# Designing a minibinder against the toxin RelE

The binder covers a stretch of RelE, a bacterial addiction module toxin, made of one helix and the loops beside it. The helix runs from glutamates at one end, past a histidine and a valine, to arginines at the other, while the loops add prolines and leucines.

Target sequence: MPPSQLKPTPLPTARKQLRYVGSAQKDLLKFPSEVREEVAHALRVAQRGRKPLSAKPLTGDPAFKGASTLEIVEDHDTNTYRVIITVKYPEVVYVIDAFQKKSTSGISTPQKDIRRIKARLKTAAAEYAKEFKASGAK

Starting binder, 73 residues: MTREERAEALLAALRPLIEATRPLLPADIYQDQVRIIERYARENPGVTLEDLRSYARRMHNSFRYGKDSRFFQ

Computed backbone of the complex, before any changes:
Amino acid sequence: MPPSQLKPTPLPTARKQLRYVGSAQKDLLKFPSEVREEVAHALRVAQRGRKPLSAKPLTGDPAFKGASTLEIVEDHDTNTYRVIITVKYPEVVYVIDAFQKKSTSGISTPQKDIRRIKARLKTAAAEYAKEFKASGAK
Amino acid sequence: MTREERAEALLAALRPLIEATRPLLPADIYQDQVRIIERYARENPGVTLEDLRSYARRMHNSFRYGKDSRFFQ
């Protein structure tokens, strides 16, 4: 134990599970291998309850309030790749979307992407309730 | 000194800092962080040792000493 460091934040002994919504996994697999490696690291960080360095809260809609919906941003070969995740749930990280961002939006996500993300967040919520909330269903 | 040789010299100078983090991190996180900083040094020929130290410290501190994300749990 290094004597010059303060006591670190305790880490959970197990990682959160990882689930993909809709075509998110298929879309992520299309990214260049270097980008996939960076995203995999960010997902491992998120699964251990930490915010990945490359992640920021998604903005542009009231549904993303509360900072539990994160955008992982990776630059590669003058392109920008984005992976949307939710860390809202204690047992699981959901990968909501994966896409290459076109250069035009500045700080906001195009409205079509916002609608898709919102729909997939609802899908994740329904799937979470079904699998993890043990409310007499499964 | 070639760009590649310069990058390797910088990484050699950084190695004590990186290796000191190994017992403080899960193995998969440690391996990721090493790979990321090595790539960063090799792809950015203008980078300085101080830039690399700062980046390595930010990655480590963000994971190890960052706020507990209990509202994510």
């Amino acid at each position: 134990m290094p004597p010059s460091q303060l006591k670190p934040t305790p880490l959970p002994t197990a990682r959160k599970q990882l689930r993909y919504v809709g075509s998110a996994q298929k879309d992520l697999l299309k990214f260049p291998s270097e980008v996939r490696e960076e995203v995999a690291h960010a997902l491992r960080v998120a699964q251990r309850g930490r915010k990945p360095l490359s992640a920021k809260p998604l903005t542009g809609d009231p549904a993303f309030k509360g900072a539990s919906t994160l955008e992982i941003v990776e630059d590669h070969d003058t392109n920008t790749y984005r992976v949307i995740i939710t860390v809202k749930y204690p047992e699981v990280v959901y990968v909501i979307d994966a896409f290459q961002k076109k250069s035009t939006s500045g700080i906001s996500t195009p409205q079509k992407d916002i609608r898709r993300i919102k729909a997939r967040l609802k899908t994740a919520a329904a799937e979470y309730a079904k699998e993890f909330k043990a409310s007499g269903a499964k | 000194m070639t760009r590649e040789e310069r990058a390797e010299a910088l990484l050699a100078a950084l190695r004590p800092l990186i290796e000191a983090t190994r017992p403080l991190l899960p193995a998969d996180i440690y391996q990721d962080q090493v790979r990321i900083i090595e790539r960063y040094a090799r792809e950015n020929p203008g980078v300085t040792l101080e830039d690399l130290r700062s980046y390595a410290r930010r990655m480590h501190n963000s994971f190890r000493y960052g706020k507990d994300s209990r509202f994510f749990q």

All structures and outcomes here are computed rather than measured, so they may not reflect real binding. Each trial makes its substitutions in the binder, starting from the best design so far, and is compared with that design.

## The target's basic patch

Trial 1. Does the Asp28Glu variant hold the target more tightly?

Prediction: Seemingly not; its grip loosens greatly. Asp28, on binder helix 2, forms salt bridges with target Arg15 and Arg48 and rests against target Arg44. The variant cannot be placed reliably on the target. Glutamate keeps the charge, so its extra length may be awkward in this particular sequence.

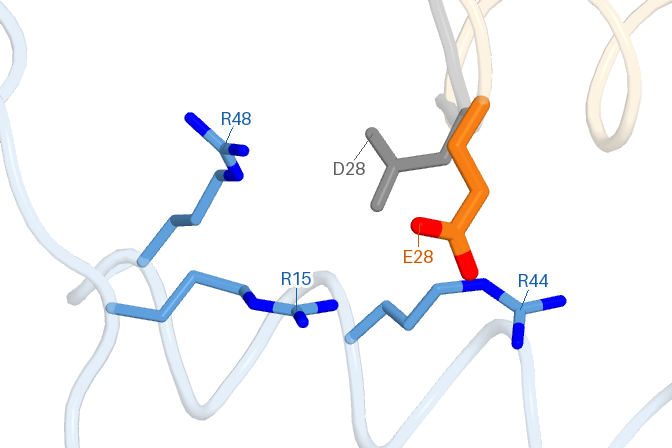
Asp28Glu overlaid on the earlier pose near target Arg15, Arg44 and Arg48, with the old side chain gray, the new one orange and target residues blue. Only one of the repeated predictions is pictured each time, with dashes for its possible hydrogen bonds; the text follows the consensus of the predictions, so the two can differ.

Trial 2. Is there any binding benefit from Leu24Gln + Ile29Met + Asp32Thr?

Prediction: None; the set is a large predicted liability. Binder Leu24 has no lasting contact, but binder Ile29 lies against target His41, Arg44 and Val45. Binder Asp32 hydrogen-bonds to that histidine and pairs with that arginine. Losing its charge may help explain why no convincing complex emerges, though the substitutions cannot be judged separately.

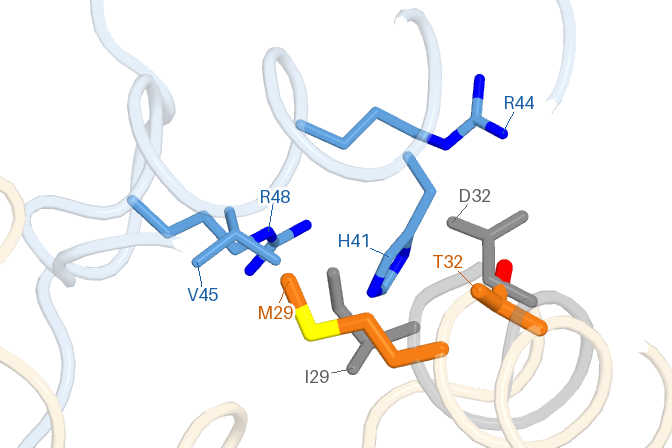
Asp32Thr and Ile29Met overlaid on the earlier pose near target His41, Arg44, Val45 and Arg48.

## The target's loops and the interface rim

Trial 3. Is the Tyr65Val variant a stronger binder?

Prediction: No, it is modelled as weaker. Tyr65, on binder helix 3, leans on target Lys7 and Pro8. Valine, probably too short to reach them, keeps no steady contact. The backbone hydrogen bond from binder Gly66 to target Thr9 also goes, and new packing against target Leu53 apparently does not compensate.

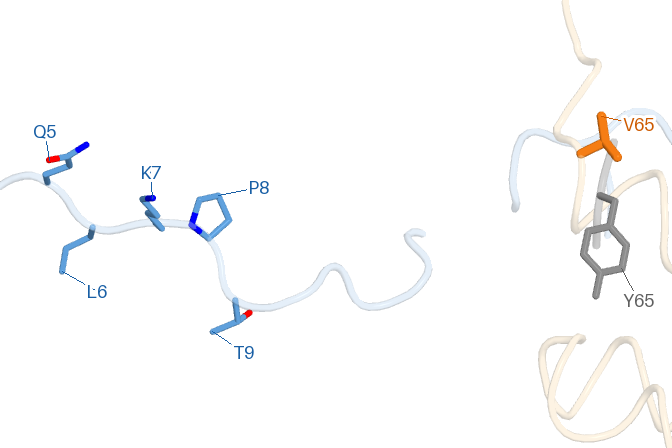
Tyr65Val beside target Gln5, Leu6, Lys7, Pro8 and Thr9.

Trial 4. What does Asp32Glu + Tyr55Gln + Phe63Tyr do to binding?

Prediction: Expected binding is sharply reduced. Binder Phe63 nestles among target Leu11, Val45, Arg48 and Arg50, where an added hydroxyl may fit poorly. The set also lengthens the acid facing target His41 and Arg44 and removes the ring against target Leu53. Any of these could explain why the variant has no dependable placement.

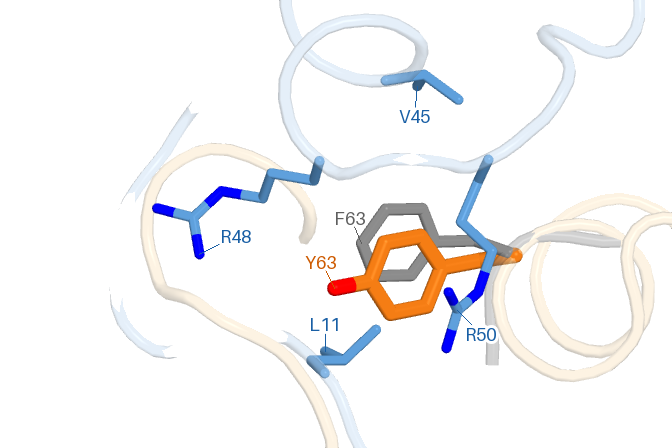
Phe63Tyr overlaid on the earlier pose among target Leu11, Val45, Arg48 and Arg50.

Trial 5. Which binds more tightly, the Ile36Asp + Arg64Met + Lys67Asn + Phe72Leu variant or the best design so far?

Prediction: The best design so far, by a wide computed margin. Binder Ile36 sits against target Glu38 and His41, while binder Arg64 meets target Pro8, binder Lys67 grazes target Arg50, and binder Phe72 touches target Val87. The variant's position is unresolved. Repulsion between the new aspartate and target Glu38 is one plausible cause.

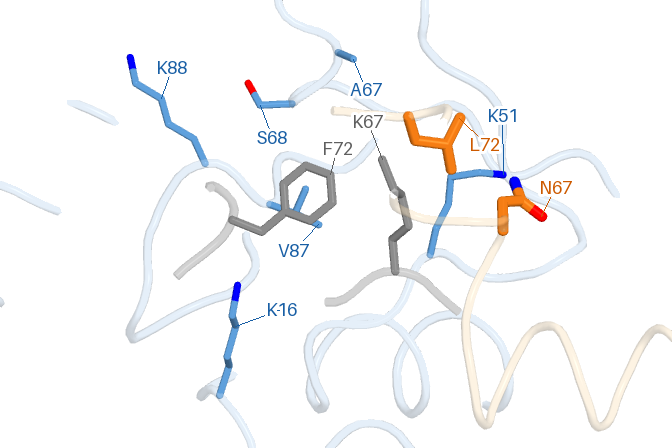
Phe72Leu and Lys67Asn overlaid on the earlier pose, with target Lys16, Lys51, Val87 and Lys88.

Trial 6. Does Leu24Tyr favour or disfavour complex formation?

Prediction: It is favoured in the model, and Leu24Tyr is carried forward. Neither side chain at this site on binder helix 1 steadily touches the target. Elsewhere, binder Arg58 and Met59 now meet target Leu53, and binder Ser62 gains a backbone hydrogen bond to target Arg50. Binder Arg35 loses its salt bridge with target Glu37, and binder Arg39 its packing against target Glu34. The benefit seems indirect.

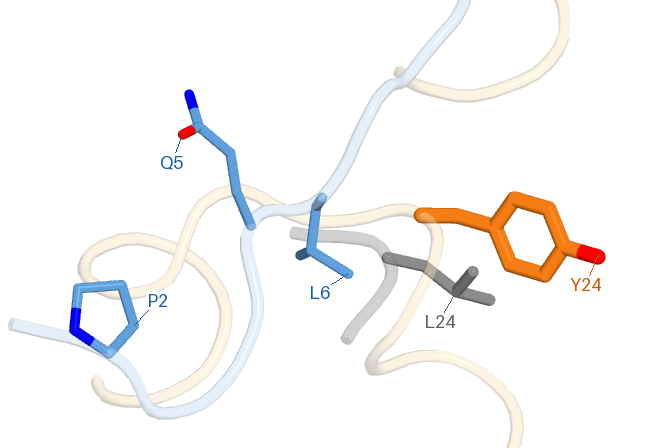
Leu24Tyr with target Pro2, Gln5 and Leu6.

Trial 7. Does the Arg58His + Phe63His + Tyr65Ser + Asp68Leu variant hold on more tightly?

Prediction: Seemingly not; its modelled grip is far looser. Binder Tyr65 and Asp68 only skim the target beforehand, whereas binder Arg58 rests on target Leu53 and binder Phe63 on target Val45, Arg48 and Arg50. Smaller, polar histidines may fill these sites poorly, and no reliable arrangement appears.

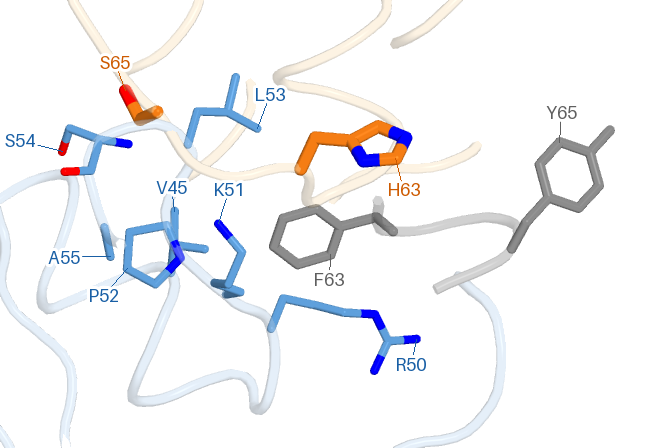
Phe63His and Tyr65Ser overlaid on the earlier pose near target Val45, Arg50 and Leu53.

## The acidic patch and the binder's tail

Trial 8. Does Tyr40Arg bring any binding benefit?

Prediction: Neither benefit nor harm is expected. Binder Tyr40 only brushes target Glu38, and arginine turns this into a salt bridge. However, binder Glu43 now lies near target Glu34, and their repulsion may offset the gain.

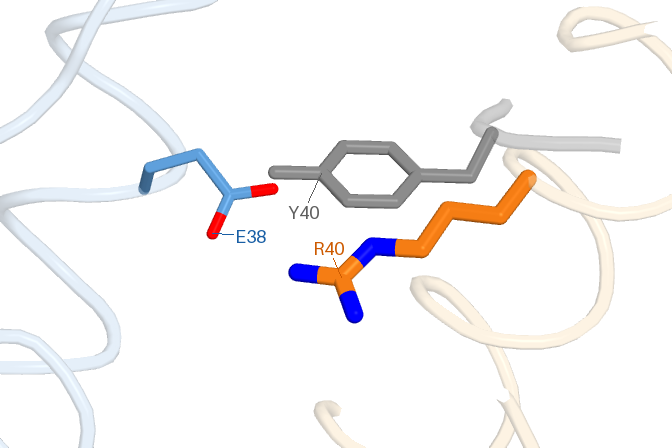
Tyr40Arg beside target Glu38.

Trial 9. Is the Tyr40Arg + Ser62Val + Phe72Leu variant a stronger binder?

Prediction: Yes, it is computed to be stronger, and all three substitutions are kept. Binder Arg40 again pairs with target Glu38, and binder Leu72 touches target Lys51 as phenylalanine did. Binder Val62 retains the backbone hydrogen bond to target Arg50 and adds packing against it. Binder Asp28 also regains its bridge to target Arg15. Since Tyr40Arg alone is neutral, valine's added nonpolar surface is an attractive explanation, but it is not isolated.

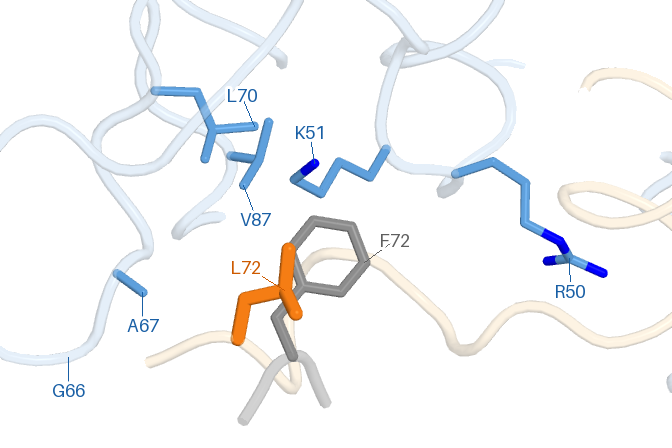
Phe72Leu with target Arg50, Lys51, Leu70 and Val87.

Trial 10. What is the binding consequence of Gln73Ser?

Prediction: Computed binding is essentially unaltered, and the binder keeps Gln73. This terminal residue scarcely reaches target Gly66, Ala67 and Ser68, so little seems lost when serine makes no lasting contact.

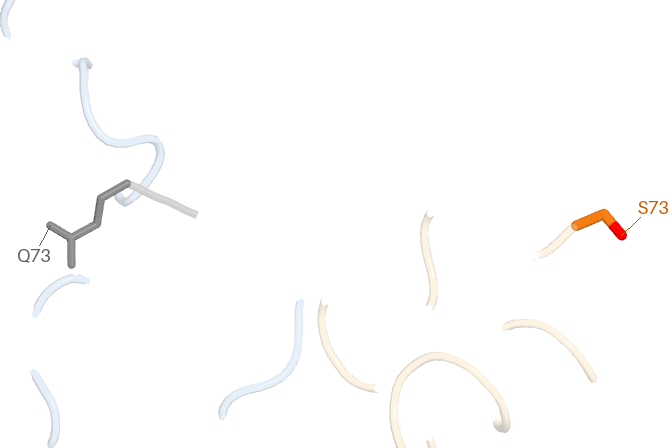
Gln73Ser with the old binder overlaid on the new pose and no target residue near enough to draw.

Trial 11. Which binds more tightly, the Arg40Leu variant or the best design so far?

Prediction: The best design so far is expected to. Leucine gives up the salt bridge with target Glu38 and makes no stable contact, although binder Arg35 takes over the pairing. This acidic site may prefer a long side chain with a polar tip, which both arginine and tyrosine offer.

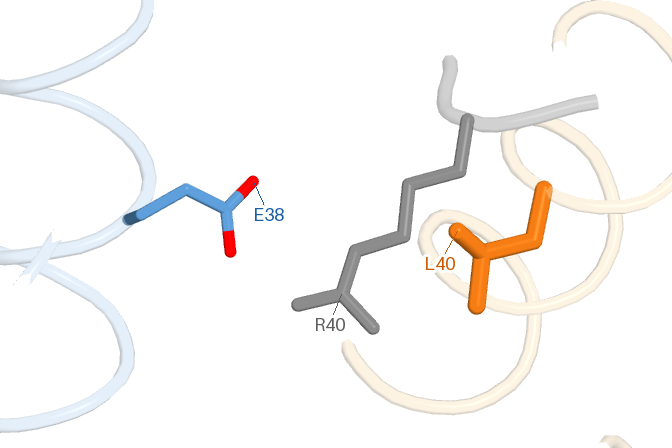
Arg40Leu beside target Glu38.

## The nonpolar hollow and its charged surroundings

Trial 12. Is complex formation favoured or disfavoured by Val62Tyr + Phe63Asp + Arg64Leu + Asp68Ser?

Prediction: It is strongly disfavoured in the model. The binder shifts, and its Asp63 only grazes the surface where phenylalanine pressed against target Pro12, Val45, Arg48 and Arg50. Binder Tyr62 trades target Arg50 for Pro52 and Leu53, binder Leu64 still meets target Pro8 and Thr9, and binder Ser68 stays clear. Despite its arginines, the hollow seems to want nonpolar bulk, though the other substitutions may share the blame.

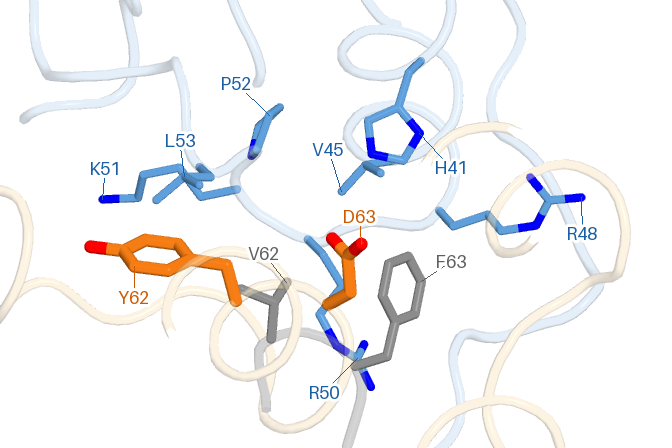
Phe63Asp and Val62Tyr with target Val45, Arg48, Arg50, Pro52 and Leu53.

Trial 13. Does the Ile29Val + Arg35Ala + Tyr55Trp + Phe63Ala variant grip more tightly?

Prediction: Seemingly not; its predicted hold is far weaker, with no trustworthy placement. Phe63Ala removes the ring from the hollow, Ile29Val trims the side chain against target Arg44 and Val45, and Tyr55Trp replaces a hydrogen-bond partner of target His41. These changes presumably outweigh any relief from removing binder Arg35's positive charge beside target Arg44.

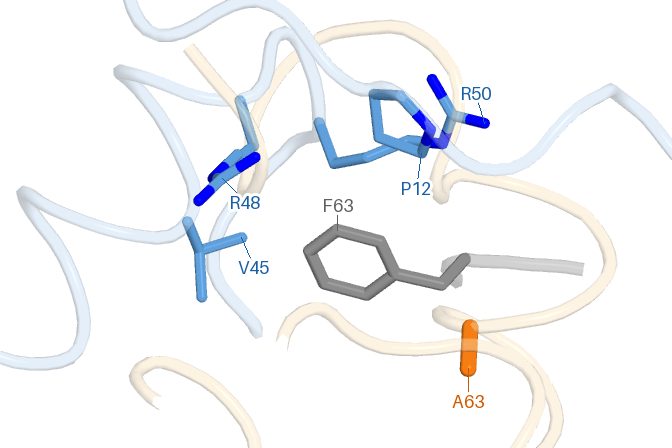
Phe63Ala overlaid on the earlier pose among target Pro12, Val45, Arg48 and Arg50.

Trial 14. Is there any benefit from Arg57Leu + Lys67Arg + Leu72Phe?

Prediction: No benefit or harm is computed, and the set is not kept. Binder position 57 still lacks a steady contact, and binder position 67 still brushes target Gly49 and Arg50. Binder Phe72 reaches target Arg50 and Leu70 as well as Lys51, suggesting that extra packing here counts for little.

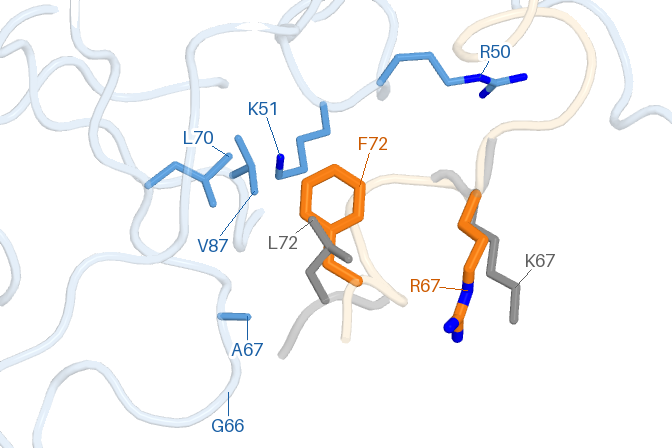
Leu72Phe and Lys67Arg with target Arg50, Lys51 and Leu70.

Trial 15. Is the Asp28Gln + Ser69Val + Arg70Pro + Gln73Phe variant a stronger binder?

Prediction: No, it is expected to be much weaker, and the model cannot place it with confidence. The three replaced tail residues have little or no target contact, whereas binder Asp28 bridges to target Arg15 and Arg48. Losing that charge is a likely contributor, although proline could also distort the tail.

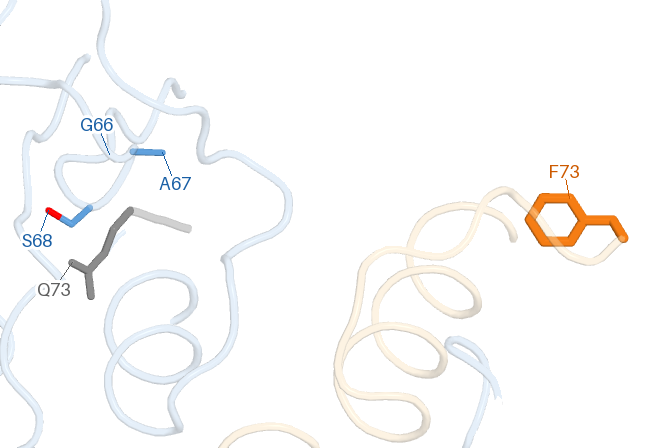
Gln73Phe overlaid on the earlier pose near target Gly66, Ala67 and Ser68.

Trial 16. What does Leu10Met + Asp28Glu + His60Arg + Ser69Thr do to binding?

Prediction: Modelled binding is enhanced, and all four are kept. Binder Glu28 holds on to target Arg44 and Arg48 but loses the bridge to target Arg15, and binder Phe63 leaves target Pro12. The other three sites have no steady contact before or after, so the contacts do not explain the gain. Asp28Glu fares very badly alone in trial 1, which suggests that its effect depends on the surrounding sequence.

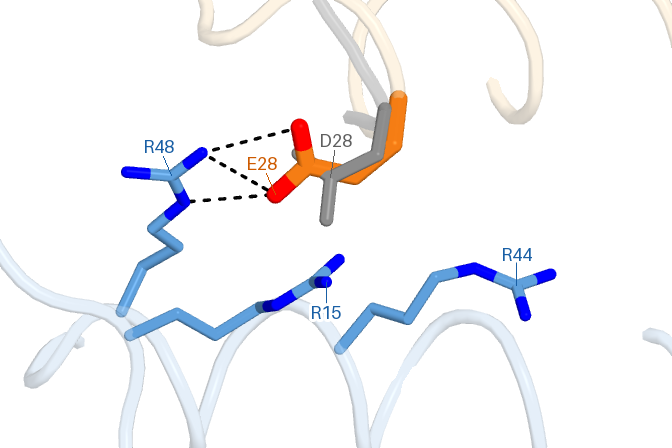
Asp28Glu with target Arg15, Arg44 and Arg48.

## The whole interface

The overall best design carries Leu10Met + Leu24Tyr + Asp28Glu + Tyr40Arg + His60Arg + Ser62Val + Ser69Thr + Phe72Leu. It is predicted to bind far better than the start, with a confidently modelled interface.

Final sequence: MTREERAEAMLAALRPLIEATRPYLPAEIYQDQVRIIERRARENPGVTLEDLRSYARRMRNVFRYGKDTRFLQ

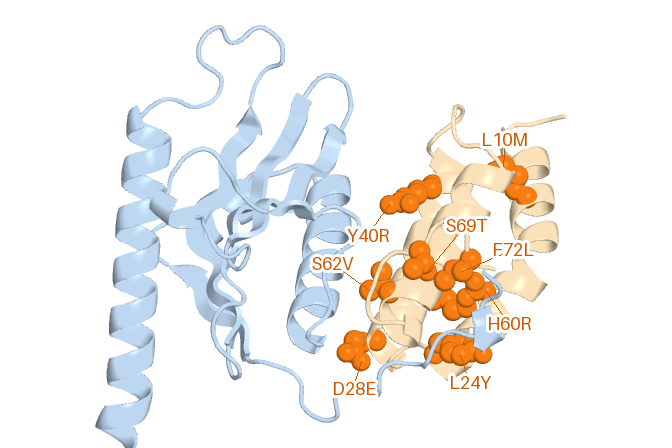
The final complex, with the target pale blue, the binder pale orange and side chains that differ from the start as orange spheres.

On binder helix 2, the predictions favour charges that complement the target helix. Acids at 28 and 32 face target Arg48, Arg44 and His41, and arginines at 39 and 40 face target Glu37 and Glu38, although tyrosine does about as well at 40. Binder isoleucines 29 and 36 supply nonpolar packing along the same face.

On binder helix 3, they favour phenylalanine at 63 in the hollow around target Val45. Every variant replacing it fares far worse, though always with other substitutions present. Binder Tyr55, Arg58 and Met59 cover target Leu53, binder Val62 sits against target Arg50, and binder Arg64 and Tyr65 hold the loop around target Thr9.

The predictions argue against leucine at binder position 40 and valine at 65. Less certainly, they discourage neutralising 28 or 32, putting an acid at 36, or making 63 small or polar.